The target is thiamine-phosphate synthase from Aeromicrobium.

Target sequence: MSGVPDLRLYLVTDPSFGADLRRVVVPAVEGGVTCVQVRDKQATPAEVEAQVKLLRDALVGSGVPVLANDHVVPGADGVHGGRADAHPTVLRSAAGPDAVVGWSVDTLAQLDDASALAACTYLAVSPVHDTPTKHDTAPAFGLAGVASVTARVGGRLPVVGIGGLDETTAGPAVRAGLDGVAVVRAVGADPDPRAAAARLRRVVDVALAARREDVSA

Starting binder sequence: MNRADLLHLPLQEQGETLAREYNKRAGYAVPGTEEFRALSPEDRAAAQAFYDMIVRNYIRYQRRLARQ

The two are predicted to dock like this:
Amino acid sequence: MSGVPDLRLYLVTDPSFGADLRRVVVPAVEGGVTCVQVRDKQATPAEVEAQVKLLRDALVGSGVPVLANDHVVPGADGVHGGRADAHPTVLRSAAGPDAVVGWSVDTLAQLDDASALAACTYLAVSPVHDTPTKHDTAPAFGLAGVASVTARVGGRLPVVGIGGLDETTAGPAVRAGLDGVAVVRAVGADPDPRAAAARLRRVVDVALAARREDVSA
Amino acid sequence: MNRADLLHLPLQEQGETLAREYNKRAGYAVPGTEEFRALSPEDRAAAQAFYDMIVRNYIRYQRRLARQ
Repeated sequence: MSGVPDLRLYLVTDPSFGADLRRVVVPAVEGGVTCVQVRDKQATPAEVEAQVKLLRDALVGSGVPVLANDHVVPGADGVHGGRADAHPTVLRSAAGPDAVVGWSVDTLAQLDDASALAACTYLAVSPVHDTPTKHDTAPAFGLAGVASVTARVGGRLPVVGIGGLDETTAGPAVRAGLDGVAVVRAVGADPDPRAAAARLRRVVDVALAARREDVSA
Repeated sequence: MNRADLLHLPLQEQGETLAREYNKRAGYAVPGTEEFRALSPEDRAAAQAFYDMIVRNYIRYQRRLARQ
């Protein structure tokens, strides 16, 4: 059984981070990023593998896993796919029993697929909020949709959210049931990624602590 | 080949079926093909290593499932 990574602050890379991903990712991890996914839809498999190796080497000793989007990549700690990608059982088979396998959930119906859920390490609700730039994304779940997903999952898997999350929106989303937040530009587009990660991580930690107190009461 | 058909094969063959698909997706030639034989020794080694990794991962996962 694969280990469950710390998903509190999950950075997904983008080509806009520049040619050397370390310039954003290393300071972001120093600031509090707990998990990294390499994502570049225009990159060749060899380029993704090189990016994964670059980051794994740079993050040695940090405990922060480096996943690849869509592809099983040598050296990665795992893989993340979505509904349009290979089924999670296929991803798990290719990545092995010890890898992290993540799955984007953009419809509630995906939660009815018991074999998919059993193959996953975590789920990602996508998108939590609408973004102004995407025209072909699924409708946003909103906070009510997040709560519906996390209630259906019932603690069987950790659940992160992505889409429209930043320093102002992450707290309510975590209170609605997320175990962490995934971001691209909220950290990666900031002129000081270390400080941006630290501020966002504090928001997530505070919201998680508050939620734990509510459950204990 | 659908998943049900695959499961009737020995584990090695099941893993190789998946590995052929993953080599193609990753842009590696598939071991045993003319394309593979035409590669440099370095490129053949890379394609073979990726193939072997997928086969190994598949078998390890199936064995883990069998122990549960």

Every structure and outcome here is a computed prediction, and none has been measured in an experiment.

Is A26F with I54V an upgrade? No, it is predicted to be a severe downgrade. In the starting binder, Ala26 on helix 2 grazes the target's Pro45, while Ile54 on helix 4 rests against the target's Val72 and Ala94. The variant has no reliable placement on the target. A bulky ring may not fit at position 26, or the shorter valine may give up useful packing, but this trial cannot separate the two.

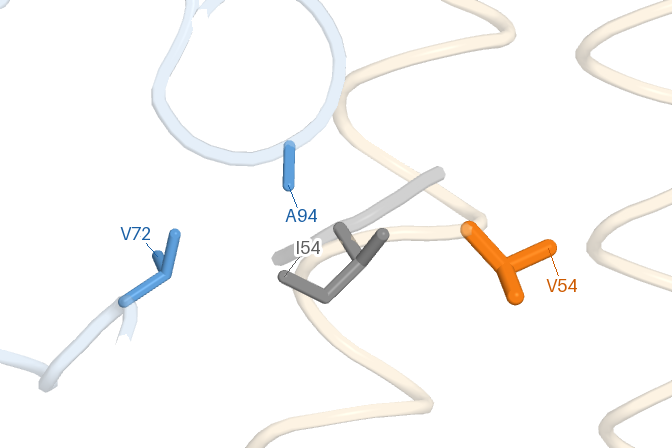
I54V laid onto the earlier design's pose, with the old side chain in gray, the new one in orange and the target's Val72 and Ala94 in blue. In every panel, a dashed line is a polar contact in that particular model; the text goes by what most predictions agree on, which may be fewer bonds.

Do N57F and R60N compromise recognition of the target? Yes, predicted recognition is badly compromised. On binder helix 4, Asn57 hydrogen-bonds to the backbone of the target's Ala94 and Ala95, and Arg60 lies against the target's Pro97 and forms a salt bridge with its Asp98. Phenylalanine's side chain cannot make those hydrogen bonds, and asparagine lacks the charge for the bridge. Either loss could explain why no convincing complex emerges.

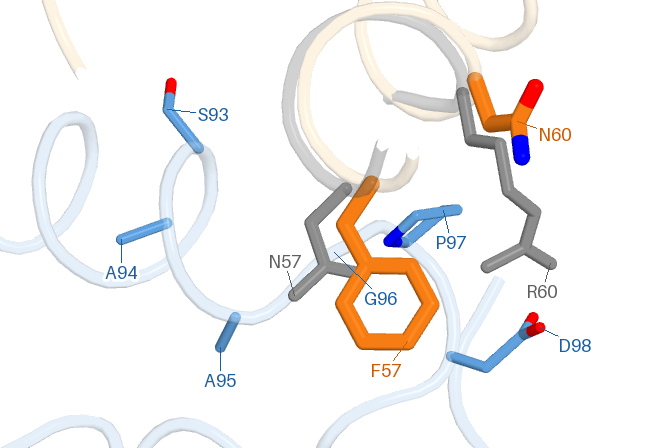
N57F and R60N laid onto the earlier design's pose, beside the target stretch from Ser93 to Asp98.

Would a variant with L18E and N57T bind less well than the best design so far, still the starting one? Yes, far less well, the prediction says. Leu18 on binder helix 2 covers the target's Ser93 and Ala94, where a glutamate might pay a price for burying its charge. Threonine at binder position 57 can hydrogen-bond, but may be too short to reach the target backbone. With no dependable bound structure, both explanations are tentative.

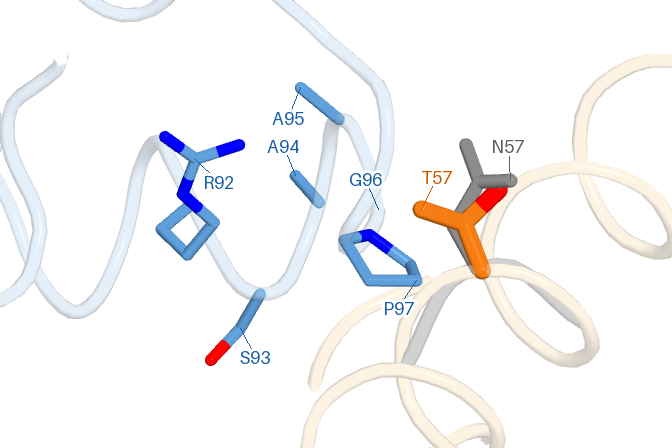
N57T superimposed on the earlier design's pose, next to target residues Arg92 through Pro97.

What is the consequence of Y22M and N57I for binding? Predicted binding is greatly reduced. Tyr22 on binder helix 2 spreads its ring across the target's Val72, Val90 and Ala94, a nonpolar patch that slender methionine may cover less well. Isoleucine removes the hydrogen-bonding amide of the binder's Asn57. The variant cannot be placed with confidence, and either mutation could be responsible.

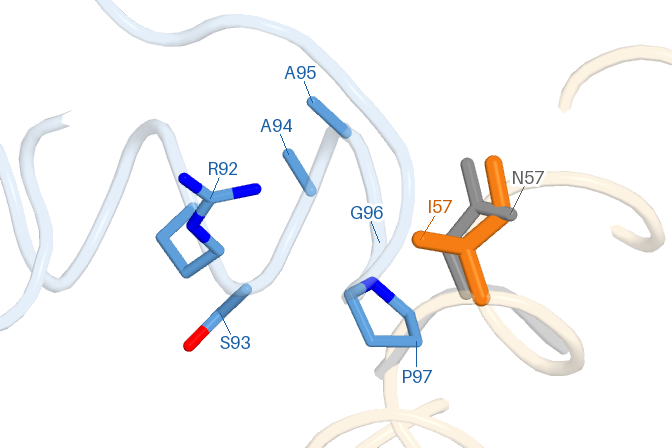
N57I laid onto the earlier design's pose, facing the target's Ala94, Ala95 and their neighbors.

Do R25M and M53R hurt binding? Yes, they are predicted to hurt it badly. Arg25 on binder helix 2 only brushes the target's Pro45, Asp70 and Ala86, whereas Met53 on helix 4 sits against the target's Pro74. A proline ring is a natural partner for a nonpolar side chain, so a charged arginine may be unwelcome there. No trustworthy arrangement of the complex is available to check that idea.

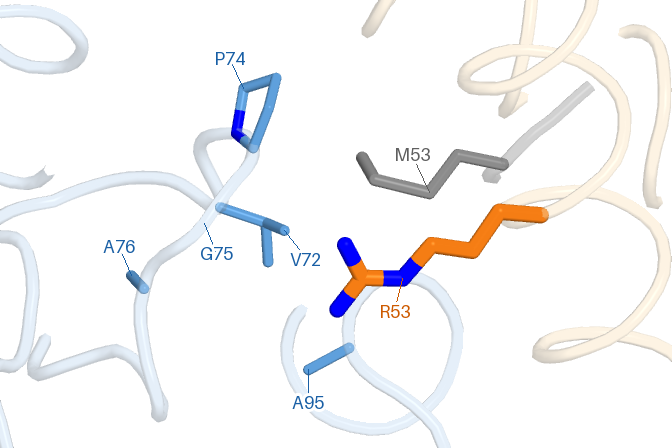
M53R with the target's Pro74 and nearby Val72 and Ala95.

Would A46R with R64E be a gain or a loss for binding? A large predicted gain, and both mutations are carried forward. On binder helix 4, Ala46 has no lasting contact, but Arg46 reaches the target's own Ala46 and forms a salt bridge with its Glu49. Farther along, the binder's Glu64 stays against the target's Pro97 but gives up arginine's bridge to Asp98.

Elsewhere, the binder's Tyr22 gains a hydrogen bond to the target's Val72 backbone and its Ala26 meets the target's His71, while its Leu18 leaves the target's Ala94. The new charge pair plausibly helps seat the binder, although neither mutation is tested alone.

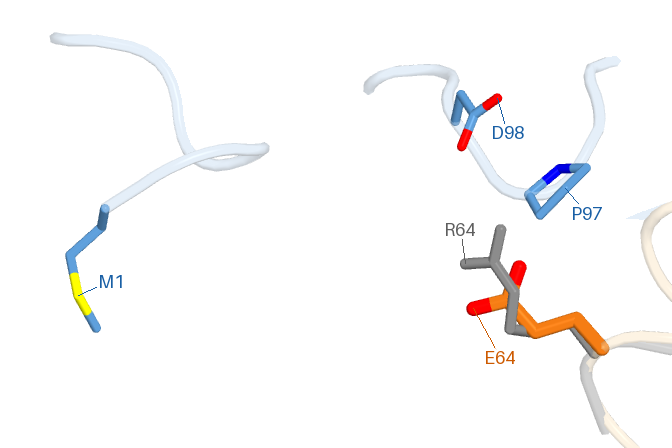
R64E near the target's Met1, Pro97 and Asp98.

Is adding L18V and A26K an upgrade? No, the model gives a steep downgrade. Shortening the binder's Leu18 to valine leaves only a glancing contact with the target's Ser93. The binder's Lys26 trades alanine's packing against target His71 for contact with target Asp70, including a salt bridge and a hydrogen bond to its backbone. Such polar bonds compete with water, and here they may not repay the packing lost at the two positions.

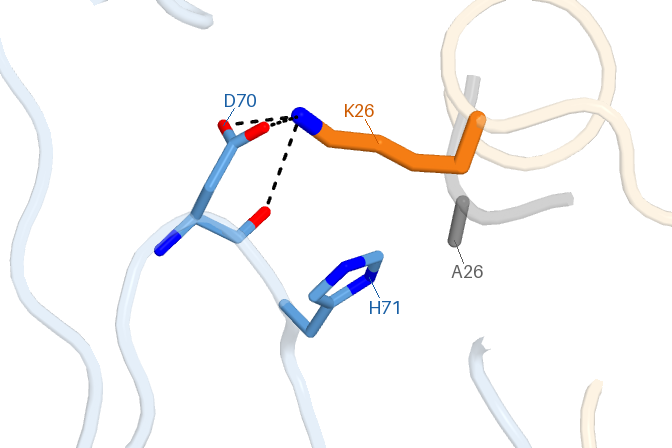
A26K beside the target's Asp70 and His71.

Do R46Q and Y58A compromise recognition of the target? Yes, modelled recognition suffers greatly. The binder's neutral Gln46 loses the salt bridge to the target's Glu49 and finds no stable contact. Also on binder helix 4, Ala58 keeps tyrosine's hydrogen bond to the target's Ser93, since it runs between backbones. The binder's Tyr22, Ala26 and Tyr61 lose contact with the target's Val90, His71 and Pro97 respectively, suggesting that the pair loosens the whole interface.

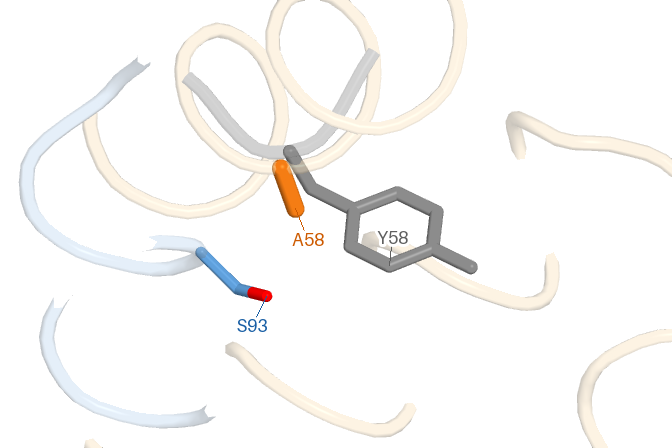
Y58A next to the target's Ser93.

Would a variant with L18M and R25W bind less well than the best design so far? Yes, it is expected to bind less well. The binder's Met18 touches the target's Ala94 as well as Ser93, and its Trp25 extends arginine's contact with target Ala86 to His71 and Asp85. However, the bridge between binder Arg46 and target Glu49 disappears. Extra local packing may come at the cost of a more useful interaction elsewhere.

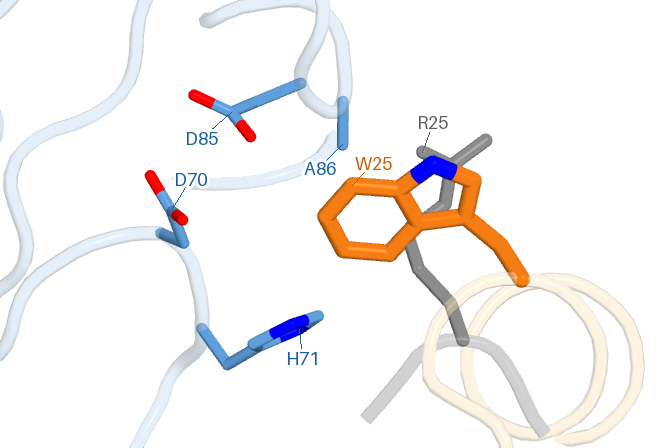
R25W among the target's Asp70, His71, Asp85 and Ala86.

What do R25F and E64H mean for binding? Predicted binding is essentially unaltered, and the pair is not kept. The binder's Phe25 retains contact with the target's Ala86 and adds His71, while its His64 leans on the target's Pro97 just as glutamate does. Both sites seem to accept these changes in chemistry, though opposing effects could also be cancelling out.

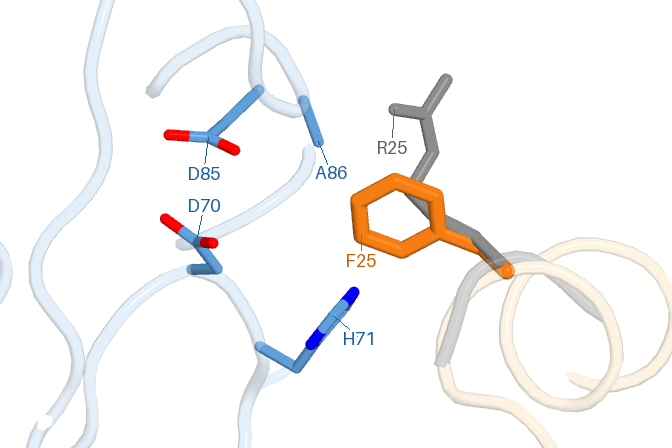
R25F with the target's His71 and Ala86, flanked by Asp70 and Asp85.

Do R25M and I54V hurt binding? No, they are predicted to help, and both join the best design so far. The binder's Met25 keeps arginine's packing against the target's Ala86, and a backbone hydrogen bond to the target's His71 appears. The binder's Val54 touches the target's Ala94, as isoleucine does. These small differences do not fully explain the gain.

Each mutation has already appeared in a pair that fared badly. That casts suspicion on their former partners, A26F and M53R, although the surrounding binder has also changed since.

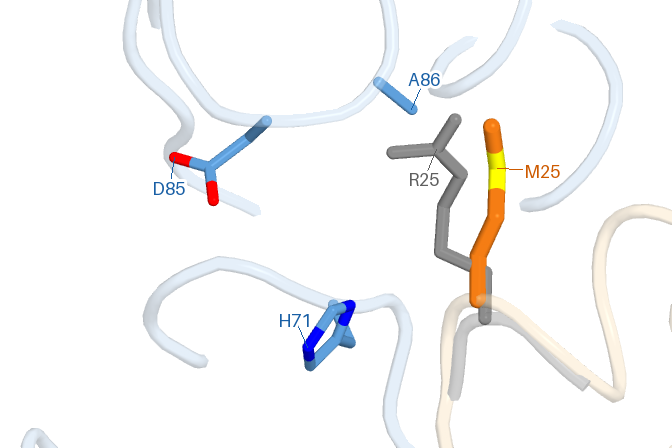
R25M beside the target's His71, Asp85 and Ala86.

Would R3L with L18F be a gain or a loss for binding? A predicted gain, so both are kept. Arg3 on binder helix 1 has no consistent partner, but leucine settles against the target's Thr89 and Val90. The binder's Phe18 spans the target's Val90, Ser93 and Ala94, where leucine reaches only Ser93. Together they probably bury more of this target helix, apparently enough to outweigh a lost contact between binder Tyr22 and target Leu91.

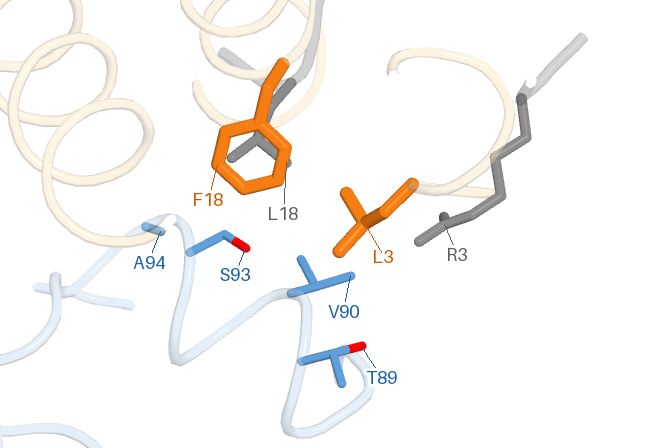
L18F and R3L along the target's Thr89, Val90, Ser93 and Ala94.

Is R60G with Y61L an upgrade? No, in the model it is more of a sidegrade, and it is set aside. On binder helix 4, Gly60 loses most of arginine's contact with the target's Pro97, while Leu61 meets the target's Arg92, Ser93 and Pro97 as tyrosine does. This suggests that neither a long side chain at 60 nor an aromatic ring at 61 is essential.

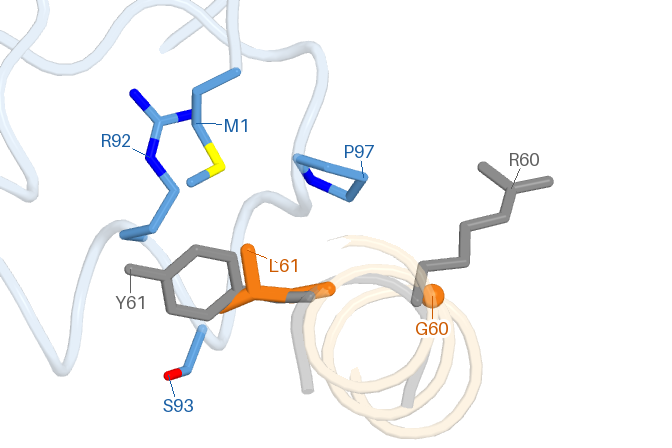
Y61L and R60G near the target's Met1, Arg92, Ser93 and Pro97.

Do M25E and N57H compromise recognition of the target? No, predicted recognition is about the same, and the best design so far stands. The binder's Glu25 shifts its packing from the target's Ala86 to His71, with which it makes a backbone hydrogen bond. The binder's His57 preserves asparagine's hydrogen bonds to the target's Ala94 and Ala95 backbone, along with the packing there and at Gly96. A ring nitrogen can stand in for an amide as a donor, which may be why histidine is tolerated.

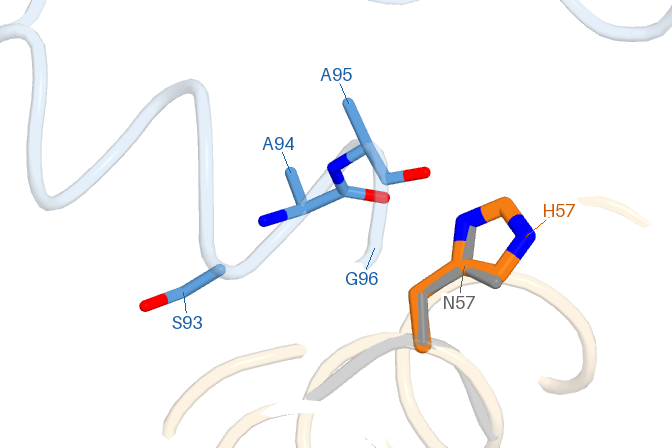
N57H facing the target's Ser93, Ala94, Ala95 and Gly96.

Would a variant with M25I and Q48E bind less well than the best design so far? Yes, computed binding is far weaker. The binder's Met25 lies against the target's Ala86, Gln48 on binder helix 4 has no persistent contact, and the variant yields no reliable complex. Isoleucine branches close to the backbone and may fit poorly, or the added negative charge may be unfavorable. The contacts do not settle the matter.

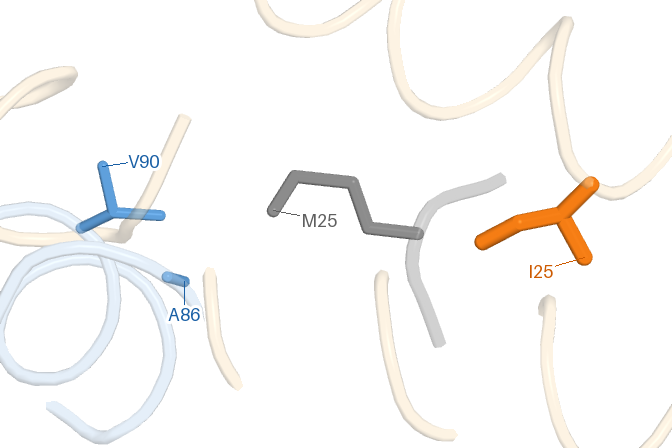
M25I laid onto the earlier design's pose, near the target's Ala86 and Val90.

The best design overall carries R3L, L18F, R25M, A46R, I54V and R64E, and is predicted to bind far better than the starting one.

Final binder sequence: MNLADLLHLPLQEQGETFAREYNKMAGYAVPGTEEFRALSPEDRARAQAFYDMVVRNYIRYQRELARQ

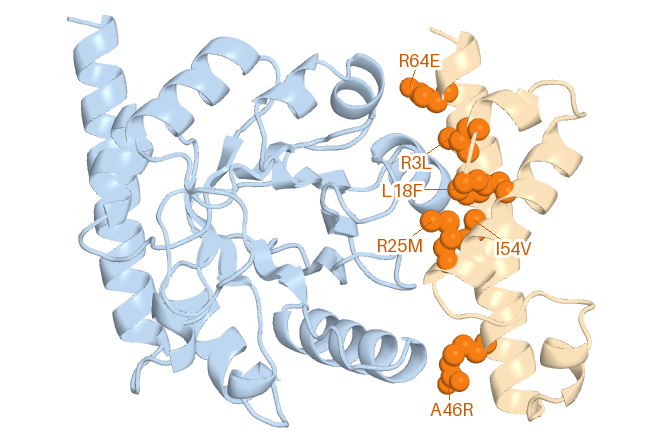
The whole final complex, with the target in pale blue, the binder in pale orange and the side chains that differ from the start as orange spheres.

The predictions favor a binder that covers the target's helix from Thr89 to Ala94, and the neighboring Val72 and Pro74, with largely nonpolar side chains. Leu3, Phe18, Tyr22 and Val54 of the binder share the helix, with Tyr22 also bonding to the target's Val72 backbone, while Phe50 and Met53 cover the proline. Polar anchors flank this patch: the binder's Arg46 and Tyr28 engage the target's Glu49, and asparagine or histidine at binder position 57 bonds to the target backbone at Ala94 and Ala95. Methionine at binder position 25 and a small alanine at 26 suit the target's Ala86 and His71, while binder positions 60, 61 and 64 appear more permissive.

The predictions disfavor variants with a large residue at binder position 26, valine or glutamate at 18, methionine at 22, isoleucine or tryptophan at 25, glutamine at 46, arginine at 53, alanine at 58, or phenylalanine, threonine or isoleucine at 57. Because the mutations come in pairs, each of these warnings is an inference. Added contacts alone are no guarantee of progress: the favored designs extend nonpolar packing while keeping the polar anchors in place.